Side-chain replacements in a minibinder against a hemerythrin domain-containing protein

Target, a hemerythrin domain-containing protein from Betaproteobacteria: MRPLLQPVAPSIDDPIELLQACHDKVRRFAGLTLRLRAHLAERGPDAEAQEAARSILRYFDMAAPLHHDDEDRDLFPALRSLAQPELTNCIDELQAQHESLGHLWQALRPWLSATAEGQACPPPAEVDEFAVAYPAHAAREEAEIYPAAAQLSAAQLRQISDAMVRRRTPD

Starting binder, 83 residues: SLSEEEKKKLEEKLEELYKEFKKEYKENEELKKLSKEELKKKFFIYVFEEPDIYKVISKNPEAQKIFEKIQNKAVDELKKLGQ

The two are predicted to dock like this:
């Protein structure tokens, strides 16, 4: 069952603006992994480190997959329908990056889980790659993909917004 | 409609999200340049990324009113901190 035609809660009429806004959090939490590593080396897994680890886990276990699904399942198919080869190639590369970022996340996850429980755990080497690759991925989408959404019809944009809402309100 | 226990749980969760947003606000000088309306959108993202909370708000007018009240109060508080 999907939500009401007009959501009662605050909404964003422009799905691109919503996707863009999510990237601020991606950058913040990716950067927090580096700050946590430095904190752990200096102070160990104290209460502050545990809280940071839980925040990072919550974001990348829950919010980041929803964001990638918004793109993979709704935005990117709409943009592929424009049938522009250079755009399509860029989309192919970015979708592959969603998979590689997921693999990097799985490499970080045990370290963060241990840290959240107050346990010492050596940080994986992948922390540096994760903290660089995720913001770079977001920047590329902002520069090369999101501007093309101006070519989508109002009906296509509404379909993307509706799918984003349904994804977060499963029944 | 929401029970009193459900309202209390929703308010507690929204306060937790506000605490996280407040940390971001204190760390990022660009957020201090934003209007109240832009800050409301930023706080909404925290809710939108929490499906259990967003689902309740999206389906319940009472929950939406609770969210809007907390959102407005949060943004007013942040603007005072940025002065």
């Amino acid at each position: 069952m999907r939500p009401l035609l007009q959501p009662v809660a605050p909404s964003i009429d422009d799905p691109i603006e919503l996707l863009q806004a999510c990237h601020d959090k991606v950058r913040r939490f990716a950067g927090l992994t580096l700050r946590l590593r430095a904190h752990l080396a200096e102070r160990g897994p104290d209460a502050e480190a545990q809280e940071a680890a839980r925040s990072i886990l919550r974001y990348f276990d829950m919010a980041a997959p929803l964001h990638h699904d918004d793109e993979d399942r709704d935005l990117f198919p709409a943009l592929r329908s424009l049938a522009q080869p250079e755009l399509t190639n860029c989309i192919d590369e970015l979708q592959a990056q969603h998979e590689s970022l997921g693999h990097l996340w799985q490499a970080l996850r045990p370290w963060l889980s241990a840290t959240a429980e107050g346990q010492a755990c050596p940080p994986p080497a992948e922390v540096d790659e994760f903290a660089v690759a995720y913001p770079a991925h977001a920047a590329r989408e902002e520069a090369e993909i999101y501007p093309a959404a101006a070519q989508l019809s109002a009906a296509q944009l509404r379909q993307i917004s509706d799918a984003m809402v349904r994804r977060r309100t499963p029944d | 409609s929401l029970s009193e226990e459900e309202k209390k749980k929703l308010e507690e969760k929204l306060e937790e999200l506000y605490k996280e947003f407040k940390k971001e606000y204190k760390e990022n000088e660009e957020l201090k340049k934003l209007s109240k309306e832009e800050l409301k959108k930023k706080f909404f993202i925290y809710v939108f990324e929490e499906p259990d909370i967003y689902k309740v708000i999206s389906k319940n007018p009472e929950a939406q009113k609770i969210f809007e009240k907390i959102q407005n109060k949060a943004v007013d508080e942040l603007k005072k901190l940025g002065q």

The site is largely helical, mixing nonpolar target residues (Leu18, Ala21, Leu66, Met164) with charged ones (Glu17, Asp24, Lys25, Arg28, Arg168). The binder meets it mainly through helices 1, 3 and 4. Nothing here is measured: all structures and binding outcomes are computational predictions. Below, residues belong to the binder unless marked as the target's.

With Tyr54Ile/Gln64Lys, binding is expected to decrease relative to the starting design. Tyr54 in helix 4 rests against target Arg168 and Thr169, whereas isoleucine reaches only the arginine. Position 64 in helix 5 loses target Val8, and Phe48 loses its backbone hydrogen bond to target Arg168. A broad ring may cover this surface better.

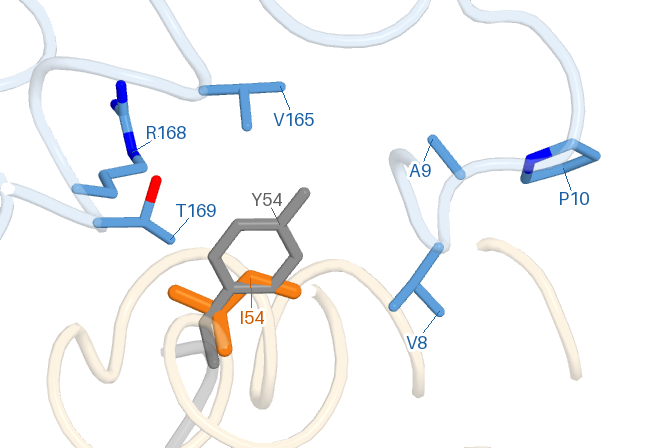
Tyr54Ile, old side chain gray and new orange, with target Val165, Arg168 and Thr169 in blue. Each close-up shows one of several predicted models, with close polar atoms joined by dashes; the text goes by what most predictions agree on, which may be fewer bonds.

The predicted effect of Glu50Ser/Ile57Val is improved target engagement. Loop residue 50 gives up a salt bridge to target Arg58. In helix 4, Val57 settles against target Leu5 where isoleucine only grazed target Val8, and Lys59 gains target Thr169. The added packing may outweigh the lost charge pair. This becomes the working design, which changes only when a variant improves on it.

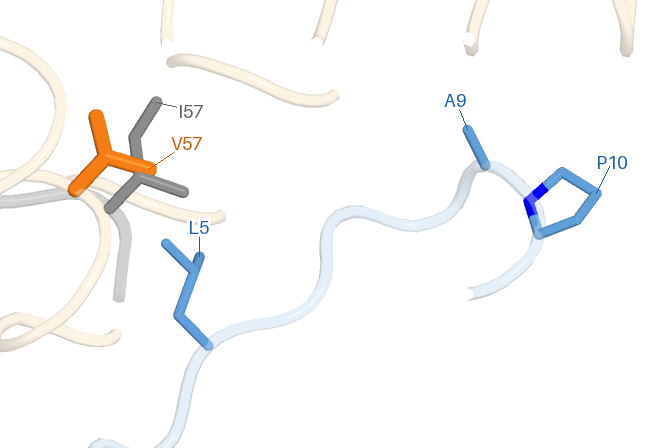
Ile57Val with target Leu5, Ala9 and Pro10.

For Glu49Ile/Tyr54Phe/Gln64Lys, modelled binding is on par with the working design. Position 49 in helix 3 trades its salt bridge with target Lys25 for packing against target Ala21, Cys22 and Lys25. Phe54 keeps the tyrosine's contacts, suggesting the hydroxyl is dispensable, while position 64 leaves target Leu5. The pose shifts, and gains may offset losses.

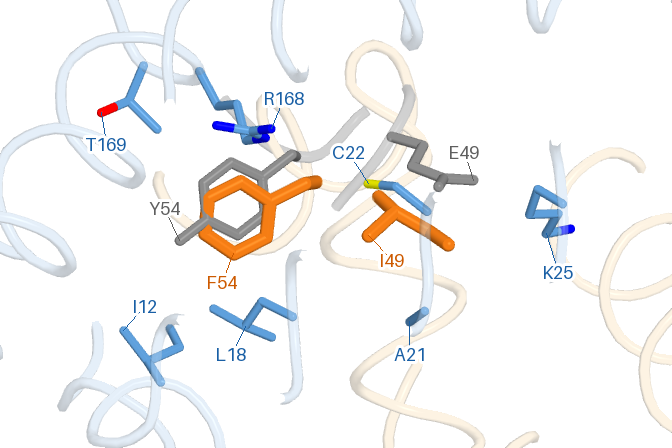
Glu49Ile/Tyr54Phe with target Cys22, Lys25, Arg168 and Thr169.

Lys23Glu/Phe48Leu/Glu68Gly is predicted to bind more loosely than the working design. Charge reversal in helix 1 removes the salt bridge to target Glu51. Leu48 in helix 3 retains target Arg168 but loses target Leu18 and Met164, plausibly because it is too small to span them. Gly68 forfeits target Val8.

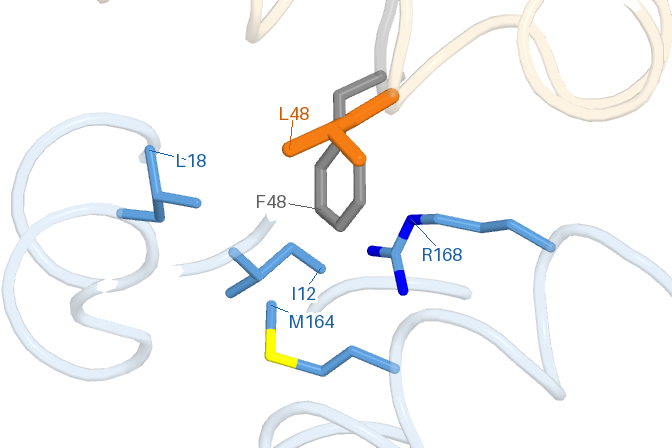
Phe48Leu with target Leu18, Met164 and Arg168.

The Glu49Met/Val57Ile/Gln71Lys variant, set against the working design, is a weaker binder in the model. Methionine lies against target Ala21, Cys22 and Lys25 but cannot pair with the lysine's charge. Restoring Ile57 loses target Leu5, and position 71 loses its faint contact with target Val8 and Ala9.

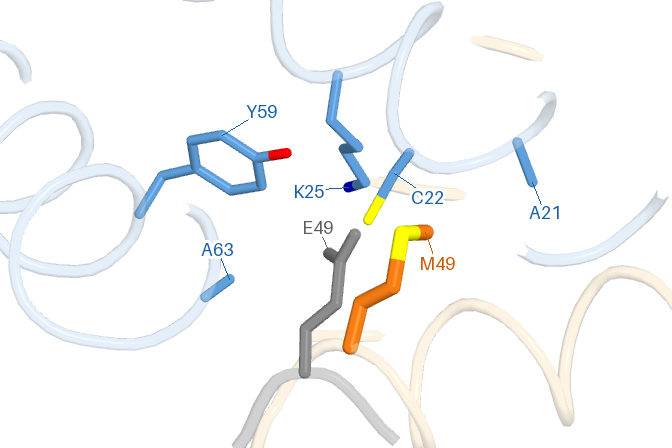
Glu49Met with target Ala21, Cys22 and Lys25.

Upon Glu24Lys/Tyr46Arg/Phe67Ala, the complex is expected to form far less readily. No reliable pose emerges, so the new contacts are unknown. Glu24 and Tyr46 ordinarily touch target Arg28 and Lys25 respectively, making repulsion between positive charges plausible. Removing the Phe67 ring might also disturb the binder's fold.

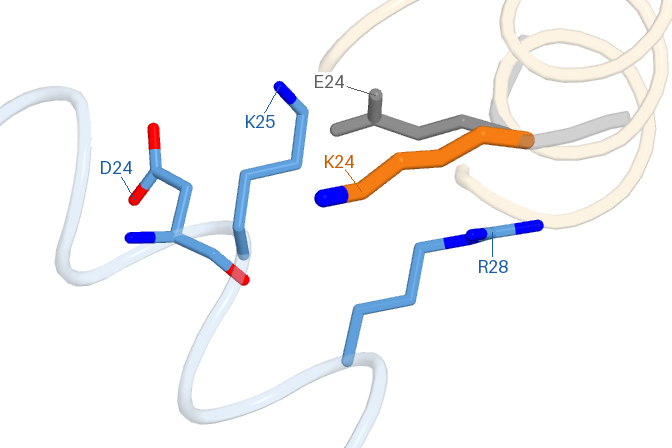
Glu24Lys laid onto the earlier design's pose, with target Asp24, Lys25 and Arg28.

With Glu20Asp/Glu49Ala/Gln64Arg, binding is expected to fall sharply. The shorter Asp20 in helix 1 loses a hydrogen bond to target Ser55 and a salt bridge to target Arg58. Ala49 touches target Lys25 without balancing its charge, and Arg64 leaves target Leu5. The binder shifts, also breaking salt bridges to target Asp24 and Glu51.

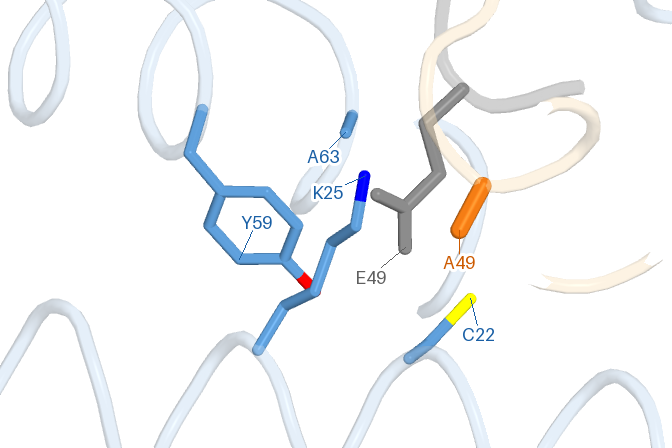
Glu49Ala with target Cys22, Lys25 and Ala63.

The computed effect of Lys19Gln/Lys23Val/Phe67Leu is reduced engagement. Position 19 has no lasting target contact either way. Val23 cannot keep the salt bridge to target Glu51, and Glu20 loses its hydrogen bond to target Ser55. New packing between Leu67 and target Leu5 apparently does not compensate.

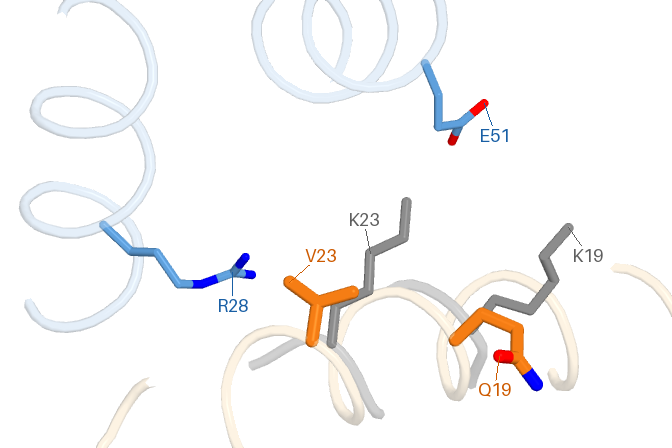
Lys19Gln/Lys23Val with target Arg28 and Glu51.

For Lys23Asn/Lys41Val/Phe48Tyr, modelled binding is weaker than that of the working design. Replacing the lysines removes salt bridges to target Glu51 and Glu17, though Val41 in helix 3 meets target Ala9 and Pro10. Tyr48 hydrogen-bonds to target Arg168 and exchanges target Met164 for target Cys22. The lost charges could explain the decline, leaving the tyrosine's effect unresolved.

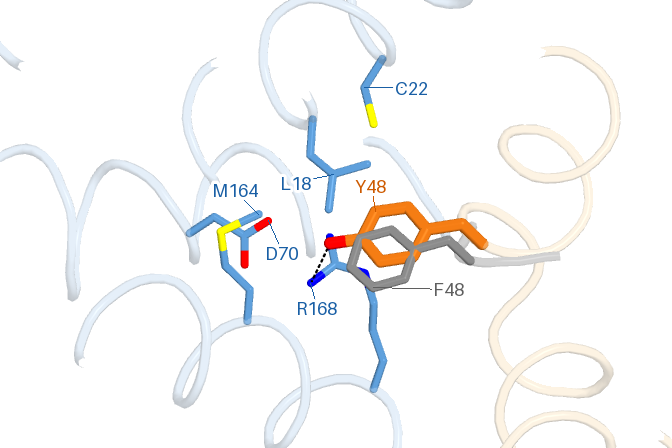
Phe48Tyr with target Leu18, Cys22, Met164 and Arg168.

Tyr46Trp/Glu49Ser is predicted to give a looser complex. Both new helix 3 residues touch and hydrogen-bond to target Lys25, Trp46 through a backbone bond. However, the salt bridge to that lysine disappears, as does the one from Lys42 to target Asp24. Neutral hydrogen bonds seem an incomplete substitute for charge pairing here.

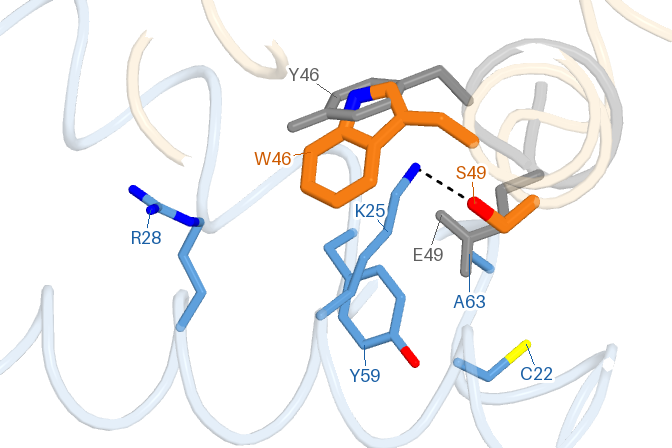
Tyr46Trp/Glu49Ser with target Cys22, Lys25 and Arg28.

The Lys40Glu/Val57Phe/Ser58Ile variant, set against the working design, is computed to be a far weaker binder. It cannot be placed with confidence, so contacts offer no explanation. Beforehand, Lys40 has no steady partner, Val57 meets target Leu5, and Ser58 brushes target Pro3 and Thr169. Two bulkier neighbours may crowd helix 4.

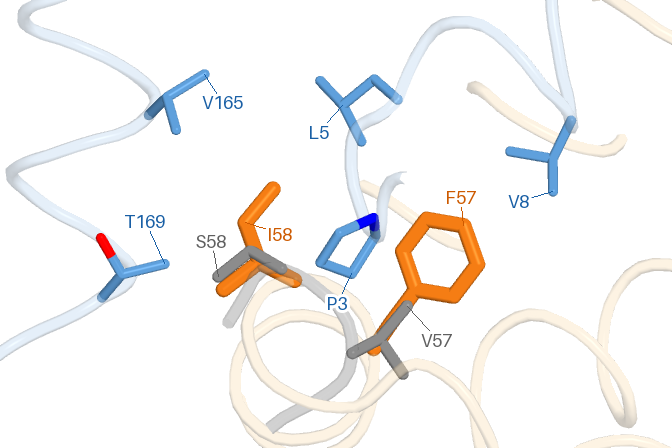
Val57Phe/Ser58Ile with target Pro3, Leu5 and Thr169.

Upon Ile45Val/Tyr54Phe/Ala63Gly, the complex is predicted to form more readily. The smaller Val45 in helix 3 contacts target Cys22 instead of target Ala21. Phe54 keeps target Arg168 and Thr169 and adds target Val165, while Gly63 stays out of contact. A closer nonpolar fit may be responsible, though no replacement is isolated. All three enter the working design.

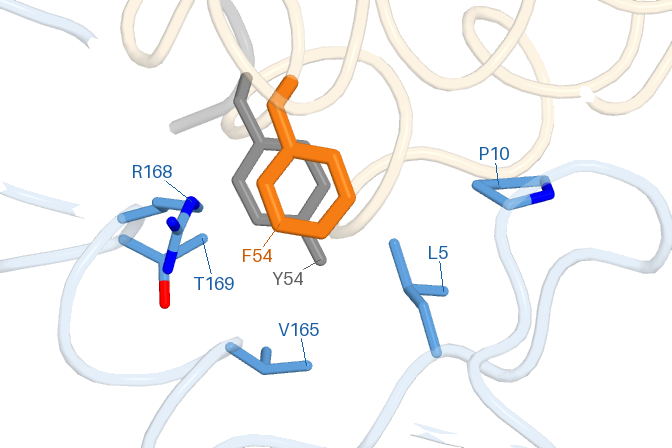
Tyr54Phe with target Val165, Arg168 and Thr169.

With Glu20Asp/Ser50Asp/Gln64Met, binding is expected to decrease. Asp20 escapes the like charge of target Glu51 and pairs with target Arg58, Asp50 finds no partner, and position 64 loses target Pro7. Since Tyr46 also gains a hydrogen bond to target Arg28, the contacts do not readily explain the decline.

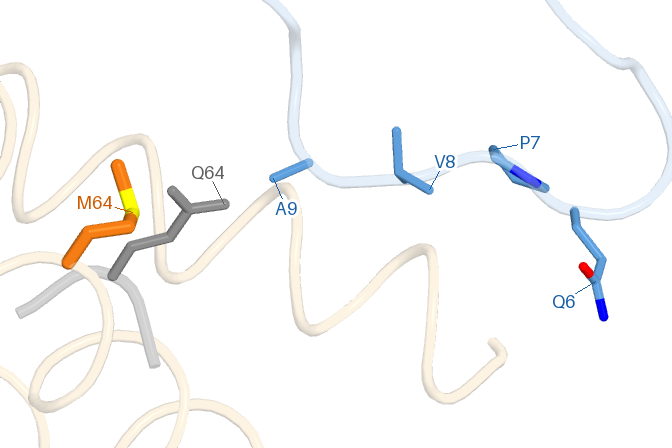
Gln64Met with target Gln6, Pro7 and Val8.

The predicted effect of Ser1Gly/Glu49Ile is reduced engagement. Residue 1 has no steady target contact in either form, so position 49 is the likelier cause. Isoleucine again offers packing without the salt bridge to target Lys25, and Glu20 taking over that pairing seems insufficient. Its earlier level outcome may reflect different accompanying replacements.

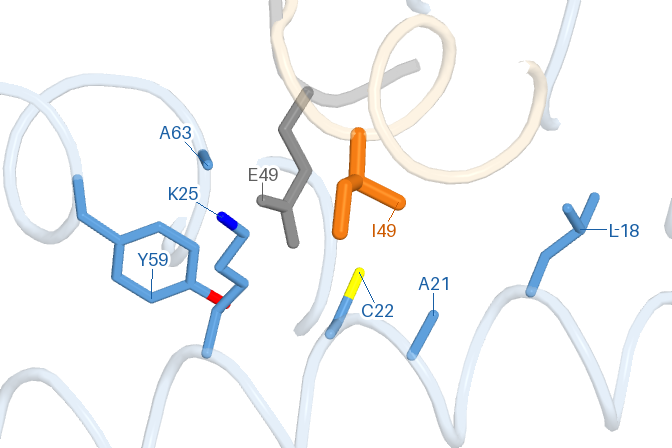
Glu49Ile with target Ala21, Cys22, Lys25 and Ala63.

For Val45Phe/Glu49Pro/Gln64Lys, modelled binding is far weaker, with no dependable pose. Proline removes the charge facing target Lys25 and may distort helix 3, while phenylalanine may overfill the space beside target Cys22. What becomes of the contact between position 64 and target Pro7 is unknown.

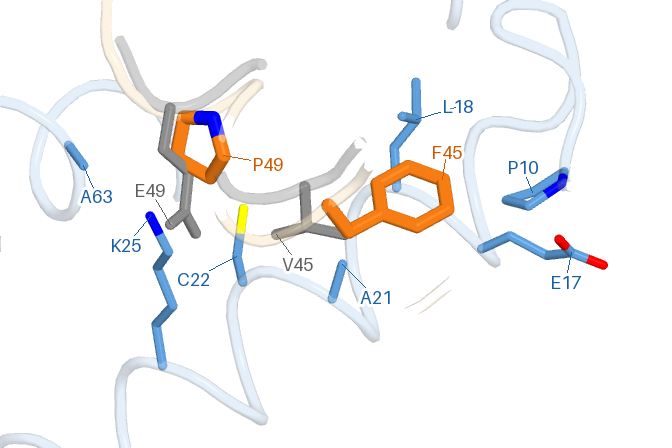
Val45Phe/Glu49Pro with target Ala21, Cys22 and Lys25.

Lys40Arg/Asp52Pro/Asn72Asp is predicted to bind more tightly than the working design. None of the old residues holds a steady target contact, and of the new ones only Arg40 skims target Ser11. Elsewhere, Lys41 gains target Ile12 and Gln71 hydrogen-bonds to target Ser11, although Phe48 loses its backbone bond to target Arg168. The benefit seems indirect, perhaps involving proline stiffening the start of helix 4. All three are carried forward.

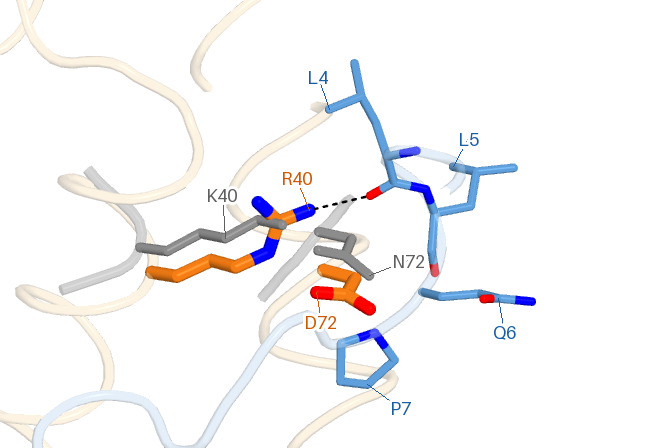
Lys40Arg/Asn72Asp with target Leu4, Leu5, Gln6 and Pro7.

The Phe44Asn/Phe48Asp/Glu68Asn variant, set against the working design, is expected to be a weaker binder. Position 44 loses target Ser11, Ile12 and Leu18. Asp48 still meets target Leu18 and gains a backbone hydrogen bond to target Arg168, but loses target Met164. The pose shifts and Asn68 reaches target Pro7. Small polar groups probably cover this nonpolar patch poorly.

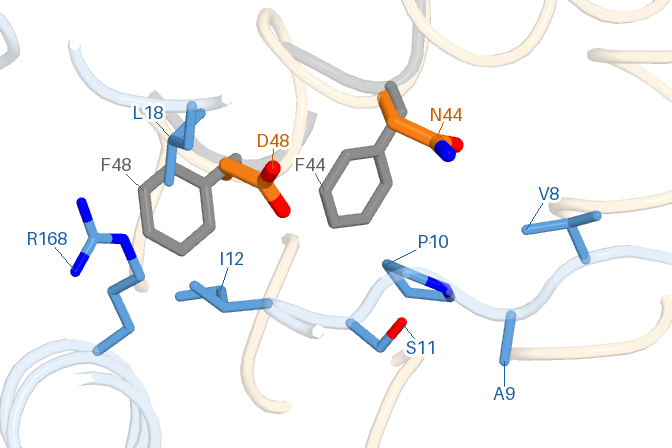
Phe44Asn/Phe48Asp with target Ser11, Ile12, Leu18 and Arg168.

Upon Glu20Arg/Arg40Met/Phe67Trp, the complex is predicted to form about as readily. Position 20 swaps one like-charged neighbour, target Glu51, for another, target Arg58. Met40 meets target Val8, while Trp67 has no steady partner. In the shifted pose, Lys41 and Phe44 leave target Ile12 for target Pro10 and Ala9 respectively, apparently an even trade. The working design stands.

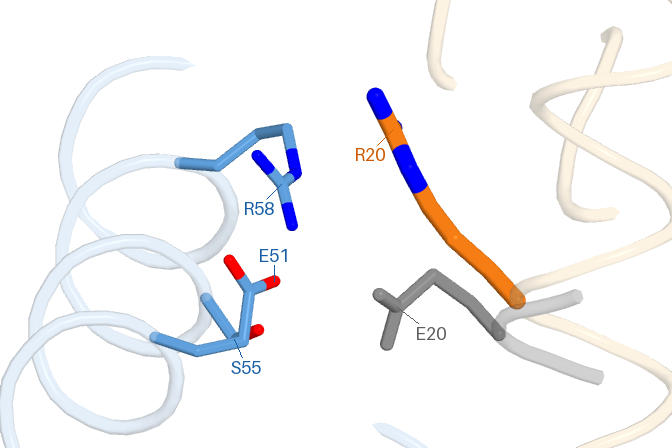
Glu20Arg with target Glu51, Ser55 and Arg58.

The best design carries Lys40Arg/Ile45Val/Glu50Ser/Asp52Pro/Tyr54Phe/Ile57Val/Ala63Gly/Asn72Asp. It is predicted to bind far better than the start, with a confidently modelled interface.

Final sequence: SLSEEEKKKLEEKLEELYKEFKKEYKENEELKKLSKEELRKKFFVYVFESPPIFKVVSKNPEGQKIFEKIQDKAVDELKKLGQ

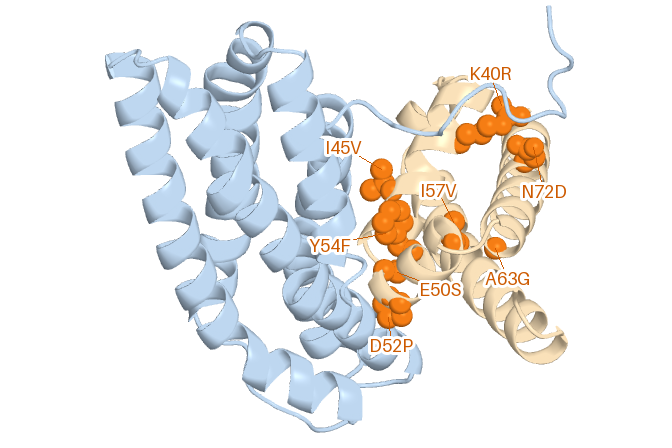
The whole final complex, target pale blue and binder pale orange, with side chains that differ from the start as orange spheres.

The predictions favor a nonpolar centre on helices 3 and 4. Aromatic rings at 44 and 48 cover target Ile12, Leu18 and Met164, and a compact Val45 meets target Cys22. Pro51 lies against target Met62 and Leu66, and Phe54 spans target Val165, Arg168 and Thr169.

Around that centre they favor complementary charges: Glu49 for target Lys25, Lys41 for target Glu17, Lys42 for target Asp24, and Glu27 for target Arg28 and Arg35. They disfavor small or polar substitutes for the central rings, loss of the acid at 49, positive charges at 24 and 46, proline at 49, and added bulk at 45, 57 and 58. Because the replacements come in groups, each single-position preference remains an inference.